Researcher: The target is an HPt domain-containing protein from unclassified Bacteroidota.

Target sequence: METETKHINLSYLSQISGGSKDFELEMMQMFIDQIPDAITNLGIAVDSKDWDRVRAISHKAKSSVGIFGMNEIKDNLFFIEKNAKELSNLDEIKTVFDKTKKLIDEAMEELKNQINS

Starting minibinder sequence: DKKIEEIEEKKDELERRVKKLFKEADDFDLEEKERIYDNLMGKLRNAIESEDKDGIEEVLDALLFIVRFLESVDPDEKEELERFIRKIKRKLE

Structure prediction before any mutation:
């Protein structure tokens, strides 16, 4: 039985794959394998106020979440990227990052459920 | 839009490079590679025709993500395609 998803939307991935479950599962697994390190490094960069690295990491992570329809996460990463680049609203970046990390953890659980279903 | 017209001019080259890379890749069978290629290029064509900048960026991001999965392809060719895609993305800005 398919579980309800709150943070992901797999319709784009399904359209690309033409219904190839093997391809879809491999893409989901690649995300799960790679995103924890990216988020850890983003957190370190935010805490050390390394804004160029914050920009670079959030930019790459934003691209990675798009294929899975993670729209709120994508918007938050865009906020982090834009403000790190412009050196604006810097005191909000940590707050948005903490929220986004929690959302990404939840999205990863949704993906793991899809893989095991 | 001049930005989208420039991307349309590069569309054929992008299609040729992606097709070449997918043909070399052993990570999926032939039918899967053709289906994924056709679906992605169809989405790109539709986004360009409708002047949908967000849709174009979505396809380019999906390509970058998928290309990282293709472990059987020459790393230099992979890097060259990734750089070409990123150049196109910057024109959308």
């Amino acid at each position: 039985m398919e579980t309800e998803t709150k943070h992901i939307n797999l319709s784009y991935l399904s359209q690309i794959s033409g219904g190839s479950k093997d391809f879809e599962l491999e893409m989901m697994q690649m995300f799960i394998d790679q995103i924890p390190d990216a988020i850890t490094n983003l957190g370190i960069a935010v805490d050390s106020k390394d804004w160029d690295r914050v920009r670079a990491i959030s930019h790459k992570a934003k691209s990675s979440v798009g294929i899975f329809g993670m729209n709120e996460i994508k918007d938050n990463l865009f906020f982090i990227e834009k403000n790190a680049k412009e050196l604006s609203n810097l005191d909000e970046i940590k707050t948005v990052f903490d929220k986004t990390k929690k959302l990404i953890d939840e999205a990863m659980e949704e993906l793991k459920n899809q893989i095991n279903s | 839009d001049k930005k989208i017209e420039e991307i349309e001019e590069k569309k054929d080259e992008l299609e040729r490079r992606v097709k070449k890379l997918f043909k070399e890749a052993d990570d999926f069978d032939l039918e899967e590679k053709e289906r994924i290629y056709d679906n992605l290029m169809g989405k790109l064509r539709n986004a360009i025709e409708s002047e949908d900048k967000d849709g174009i960026e979505e396809v380019l991001d999906a390509l970058l993500f998928i290309v990282r999965f293709l472990e059987s392809v020459d790393p230099d060719e992979k890097e060259e395609l990734e750089r070409f895609i990123r150049k196109i993305k910057r024109k959308l800005e």

Modeller: All the structures and changes in binding here come from computation, not measurement.

Researcher: The binder's Ile66, in helix 3, rests against the target's Phe23. What does I66L do?

Modeller: It is predicted to bind more weakly, so the starting design remains the template for further edits. Leucine keeps Phe23 and also reaches the target's Met27. The contacts don't explain the loss, though moving the side chain's branch point may spoil the fit.

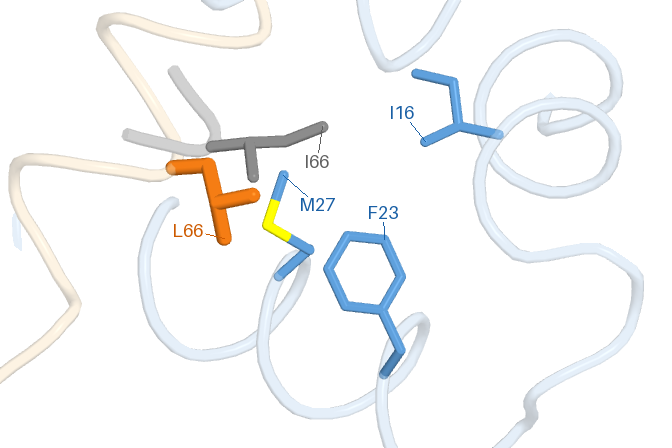
The I66L edit near the target's Ile16, Phe23 and Met27, with the old side chain in gray, the new one in orange and target residues in blue. Here and below, any dashes link polar atoms that lie close in one sampled model; the text follows the consensus of the predictions, so the two can differ.

Researcher: Val59, on the same binder helix, only grazes the target's Tyr12. How does V59I fare?

Modeller: That variant is inferior by the score and is dropped. Isoleucine meets Tyr12 more fully, and the binder's Ile66 picks up the target's Met27. The extra carbon may nudge the helix out of its preferred position.

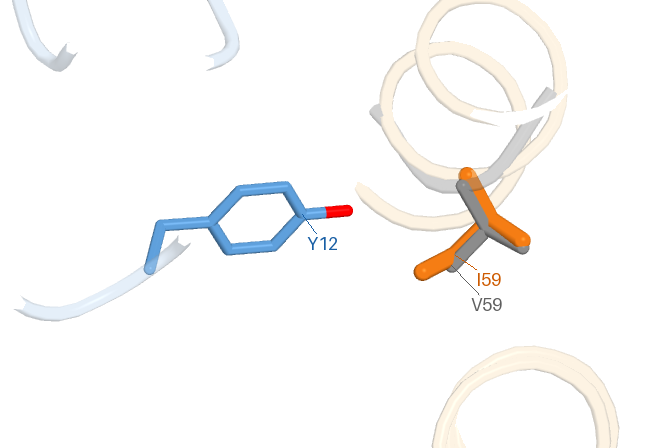
The V59I edit beside the target's Tyr12.

Researcher: And A62V? The binder's Ala62, a turn along, brushes the target's Tyr12 and Ile67.

Modeller: It is predicted to bind worse, and alanine stays. Valine presses against both residues, but the binder's Phe69 loses the target's Met27. A branched side chain here probably gains local contact at the expense of the fit farther along.

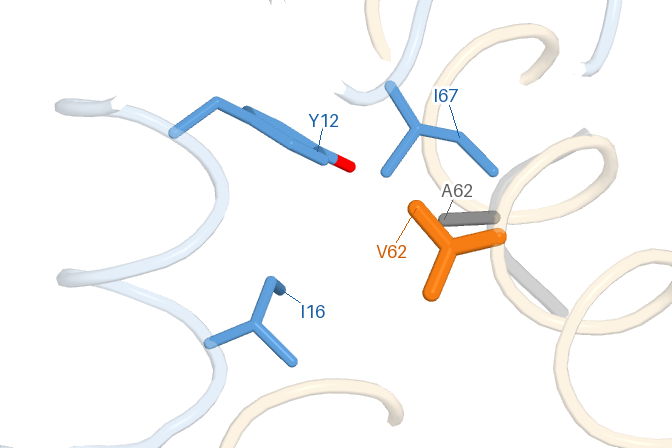
The A62V edit with the target's Tyr12, Ile16 and Ile67.

Researcher: In binder helix 2, Asn39 lies against the target's Ile16 and hydrogen-bonds to the backbone of Gln15 and Ile16. What about N39M?

Modeller: The variant is predicted to bind far more weakly and is discarded. It has no reliable placement on the target, so there are no new contacts to describe. Methionine lacks the amide that bonds to that backbone, a likely cause.

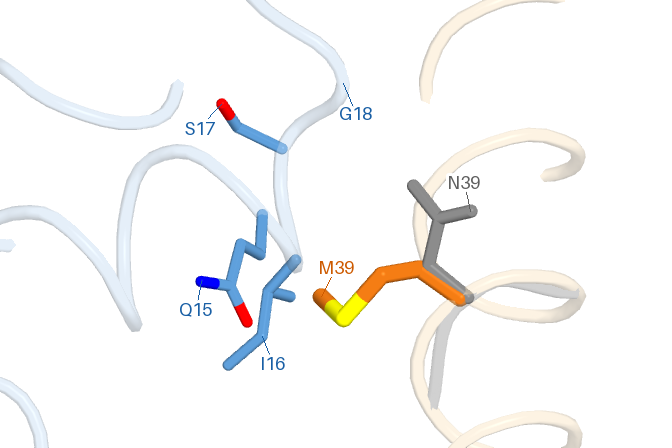
The N39M variant laid onto the template's pose, with the target's Gln15, Ile16, Ser17 and Gly18.

Researcher: The binder's Leu40 touches the target's Ile16, and Ile66 touches its Phe23. What happens with L40F/I66F?

Modeller: The pair is inferior by the score, so neither is kept. Both rings retain the old partners, and Phe66 adds the target's Met27. The binder's Phe28 and Ala62 gain contact with the target's Glu26 and Ile67, respectively. However, binder Arg35 loses its contact with target Gly18, and binder Asp61 its hydrogen bond to target Ser63. The added bulk may shift the binder, but I can't assign that to either edit.

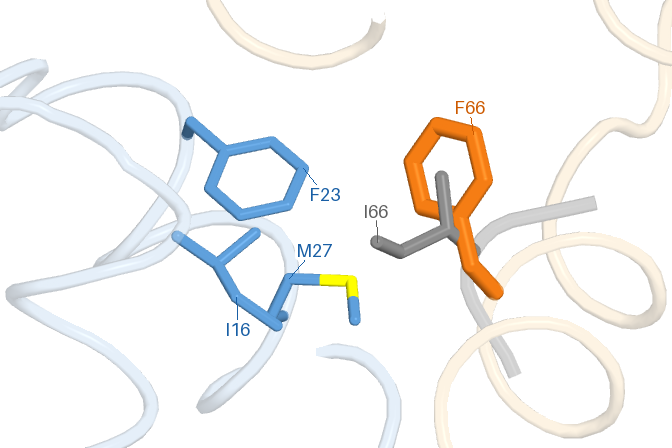
The I66F edit with the target's Ile16, Phe23 and Met27.

Researcher: What does V59L make of binder Val59's light contact with the target's Tyr12?

Modeller: It is predicted to bind much worse, and the template is unchanged. No trustworthy arrangement of the complex emerges. Like isoleucine, leucine is larger than valine, which suggests that space here is limited.

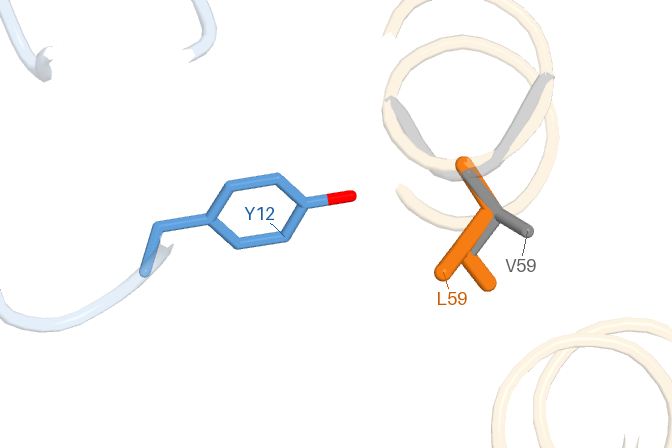
The V59L edit next to the target's Tyr12.

Researcher: N39G changes the binder asparagine that bonds to the backbone of the target's Gln15 and Ile16. What is the result?

Modeller: It is far inferior by the score, and Asn39 stays. The binder's position becomes uncertain. Glycine can destabilize a helix, but it also shares methionine's lack of an amide side chain, so the missing hydrogen bonds are the simplest explanation for both.

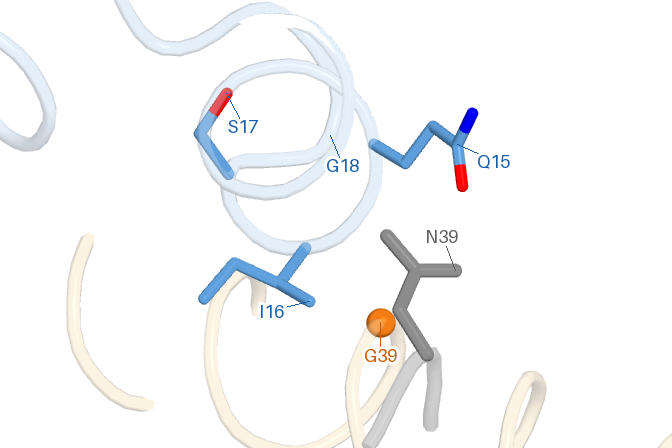
The N39G edit with the target's Gln15, Ile16, Ser17 and Gly18.

Researcher: How about A62G, at the binder alanine that skims the target's Tyr12 and Ile67?

Modeller: Here the binder is predicted to bind much more weakly, with no dependable docking, so the edit is dropped. Alanine may suit this site because it supports the helix and fills a small gap, where glycine offers too little and valine too much.

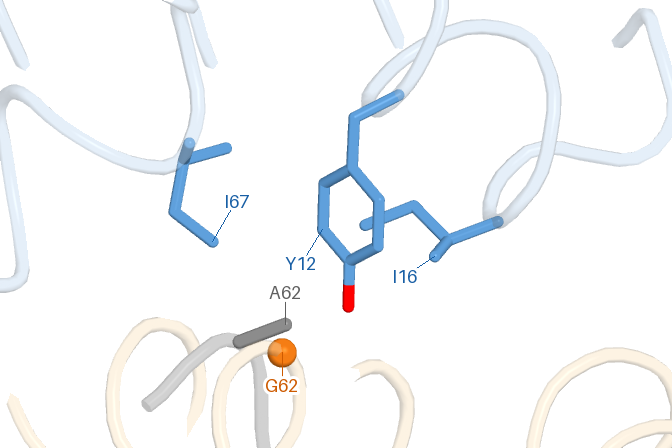
The A62G edit with the target's Tyr12, Ile16 and Ile67.

Researcher: Lys43, in binder helix 2, lies along the target's Tyr12, Gln15 and Ile16 and hydrogen-bonds to Gln15. What does K43R do?

Modeller: It is predicted to bind far worse and isn't kept. The prediction cannot place it with any certainty. The charge is preserved, so shape probably matters: arginine's broad, flat tip may not fit where lysine's slender chain does.

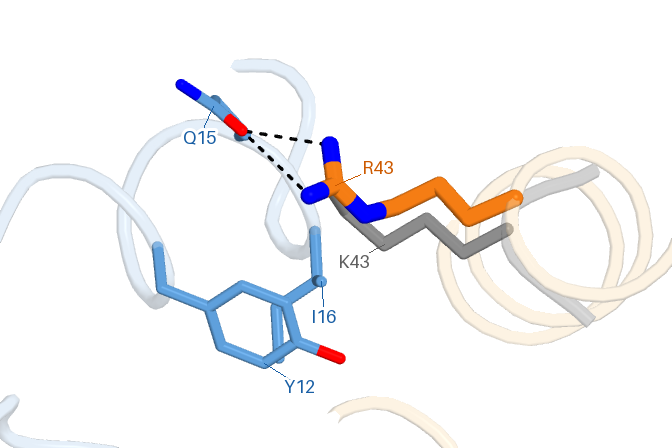
The K43R edit with the target's Tyr12, Gln15 and Ile16.

Researcher: Phe28, in a binder loop, contacts the target's Phe23, while Ala62 sits by its Tyr12 and Ile67. What of F28L/A62Q?

Modeller: By the score this variant is greatly inferior, and both edits are discarded. It has no convincing binding mode. Leucine removes an aromatic contact, and glutamine puts a long polar group in a seemingly tight site. Either or both could be responsible.

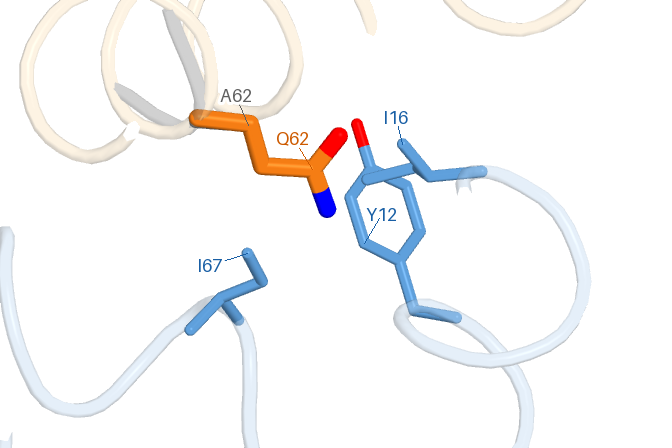
The A62Q edit, with the variant laid onto the template's pose, near the target's Tyr12, Ile16 and Ile67.

Researcher: And V59M, where the binder's valine just reaches the target's Tyr12?

Modeller: It is predicted to bind far more weakly, so valine stays. Again the docking is unresolved. Even flexible methionine is not accommodated, consistent with little room for anything larger than valine.

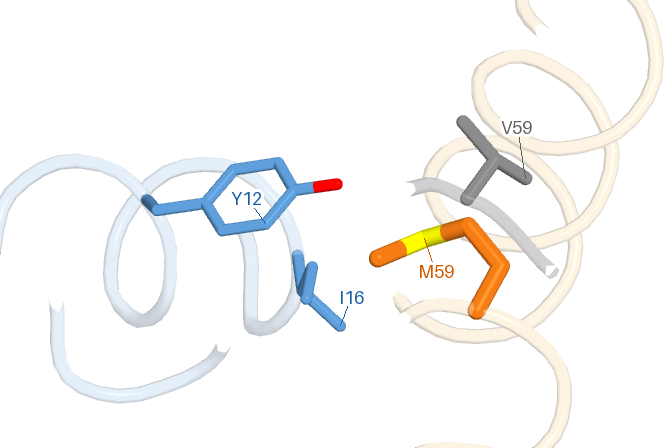
The V59M edit with the target's Tyr12 and Ile16.

Researcher: The binder's Ile66 meets the target's Phe23, and Phe69 covers its Glu26, Met27 and Met30. What does I66V/F69T give?

Modeller: It is predicted to bind about as well as the template, which stays as it is. Val66 touches Phe23 and Met27, while Thr69 keeps both methionines but not Glu26. The binder's Phe28 picks up Glu26, and its Phe65 loses Met30. Gains and losses may cancel, and a large ring at 69 seems dispensable, at least alongside Val66.

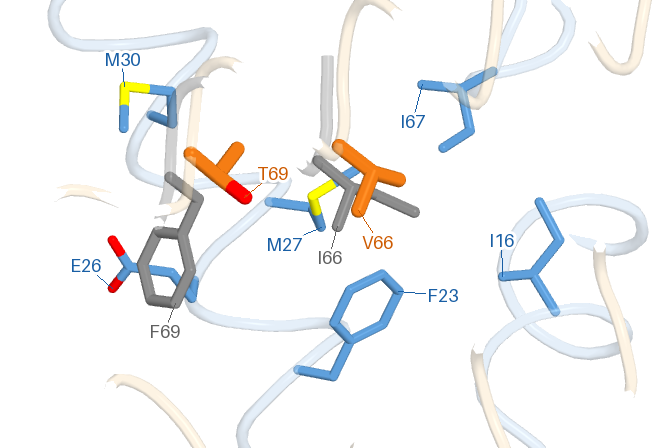
The I66V/F69T edits with the target's Ile16, Phe23, Glu26, Met27, Met30 and Ile67.

Researcher: Arg68, in binder helix 3, hydrogen-bonds to the target's Gln34 and Ser64 and sits near its Lys60. Lys89, in helix 4, grazes the target's His59 and Ser63. How does R68Q/K89L fare?

Modeller: It is predicted to bind more tightly and becomes the template. Gln68 rests against the target's Met30, and Leu89 makes no lasting contact with the target. The binder's Asp61 gains a salt bridge to the target's Lys74, and binder Ala62 and Ile66 settle against target Ile67. Removing a positive charge beside Lys60 plausibly helps, but neither edit is tested alone.

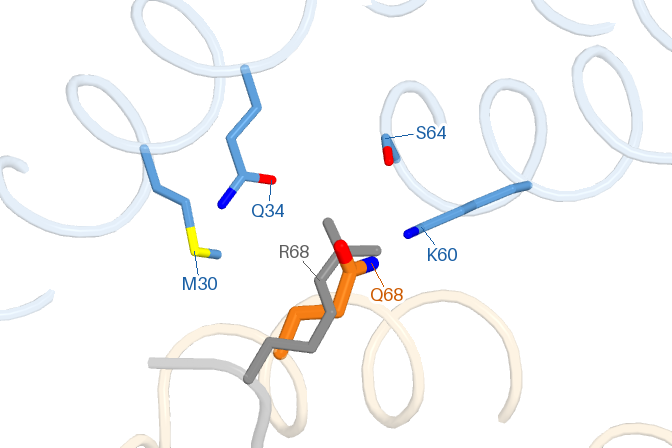
The R68Q edit with the target's Met30, Gln34, Lys60 and Ser64.

Researcher: On that template, Glu58 in binder helix 3 lies against the target's Tyr12. What about E58Q?

Modeller: The score is essentially unchanged, and the edit isn't carried forward. Glutamine keeps the Tyr12 contact, and the binder's Glu93 is no longer close to the target's like-charged Glu81. The negative charge at 58 seems to matter little.

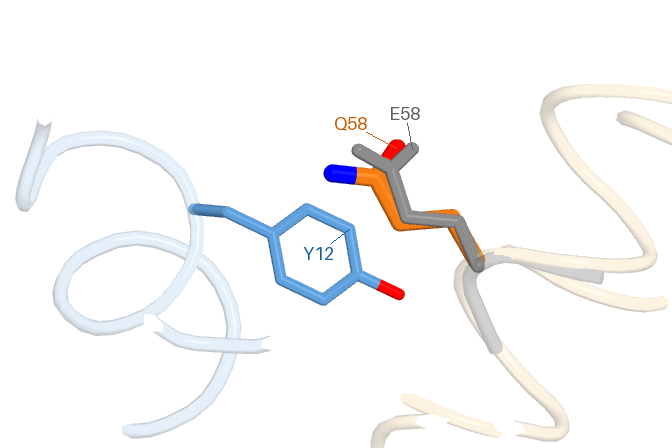
The E58Q edit beside the target's Tyr12.

Researcher: What does E58I do at that same contact between binder Glu58 and target Tyr12?

Modeller: This variant is superior by the score and is the new template. Isoleucine keeps Tyr12 and adds the target's Ser63, Gly66 and Ile67. Since glutamine makes little difference, the benefit probably comes from nonpolar shape more than from losing the charge.

Other contacts shift too. Binder Phe28 reaches target Asp22, and binder Ile36 reaches target Ser17. The binder's Arg35 moves its hydrogen bond from the backbone of target Ser17 to that of Gly18, though it nestles less closely against Gly18. The salt bridge from binder Asp61 to target Lys74 is lost.

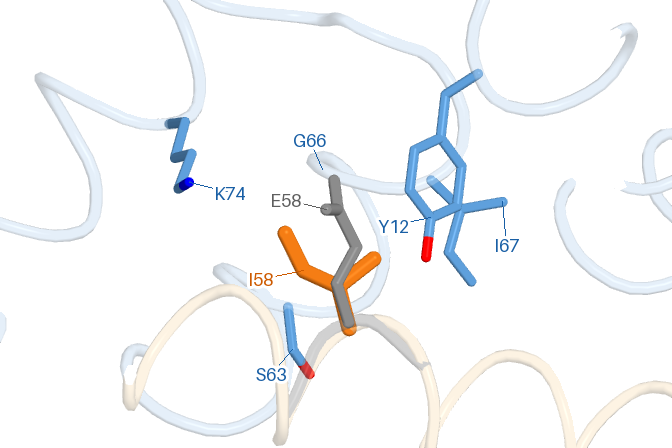
The E58I edit, with the earlier binder laid onto the new pose, near the target's Tyr12, Ser63, Gly66, Ile67 and Lys74.

Researcher: The binder's Asp61 now hydrogen-bonds to the target's Ser63 and Ser64, including the backbone of Ser64, and leans on that serine. What does D61T do?

Modeller: It is predicted to bind better and is kept. Threonine gives up those hydrogen bonds but fits against both serines and the target's Ile67, while binder Arg35 regains close contact with target Gly18. Burying a carboxylate is costly, so a neutral side chain with a methyl group may suit this partly nonpolar spot.

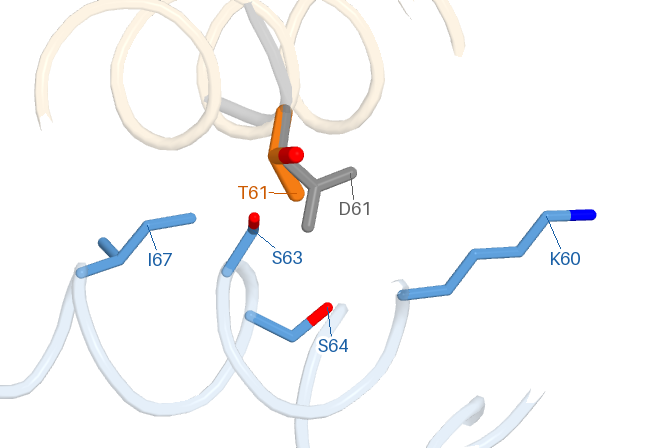
The D61T edit with the target's Lys60, Ser63, Ser64 and Ile67.

Researcher: Which design is best overall, and what does this target want from a binder?

Modeller: The best carries E58I/D61T/R68Q/K89L. It is predicted to bind far more tightly than the starting design, with a confidently modelled interface.

Final sequence: DKKIEEIEEKKDELERRVKKLFKEADDFDLEEKERIYDNLMGKLRNAIESEDKDGIEIVLTALLFIVQFLESVDPDEKEELERFIRKILRKLE

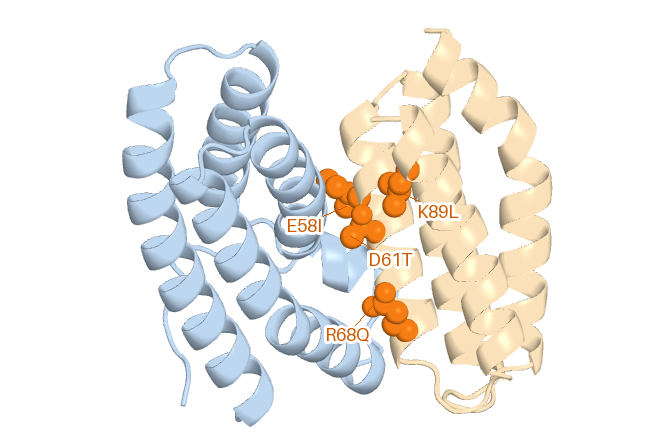
The whole final complex, with the target in pale blue, the binder in pale orange and the side chains that differ from the start as orange spheres.

Modeller: The predictions favor a nonpolar center with precise polar contacts beside it. The binder's Phe65, never edited, lies against the target's Met27, Met30, Phe31, Ile67 and Phe68. Binder Phe28, Ile36, Ile66 and Phe69 gather around the target's Phe23. In helix 2, the predictions favor keeping Asn39's amide for the backbone of target Gln15 and Ile16, and Lys43 alongside. At the edges, binder Glu32, Glu57 and Glu93 pair with the target's Ser20, His59 and Arg55, respectively, though their value is untested.

On helix 3, the predictions favor branched, uncharged side chains near the target's Ile67: isoleucine at 58 and threonine at 61. Neutral glutamine at 68, which hydrogen-bonds to the target's Gln34 in the final model, is favored together with Leu89. They disfavor enlarging the binder's Val59, swapping Ala62 for glycine or valine, leucine at 66, the paired phenylalanines at 40 and 66, and replacing Asn39 or Lys43 with the residues tried. Added contact appears to help only where there is room for it.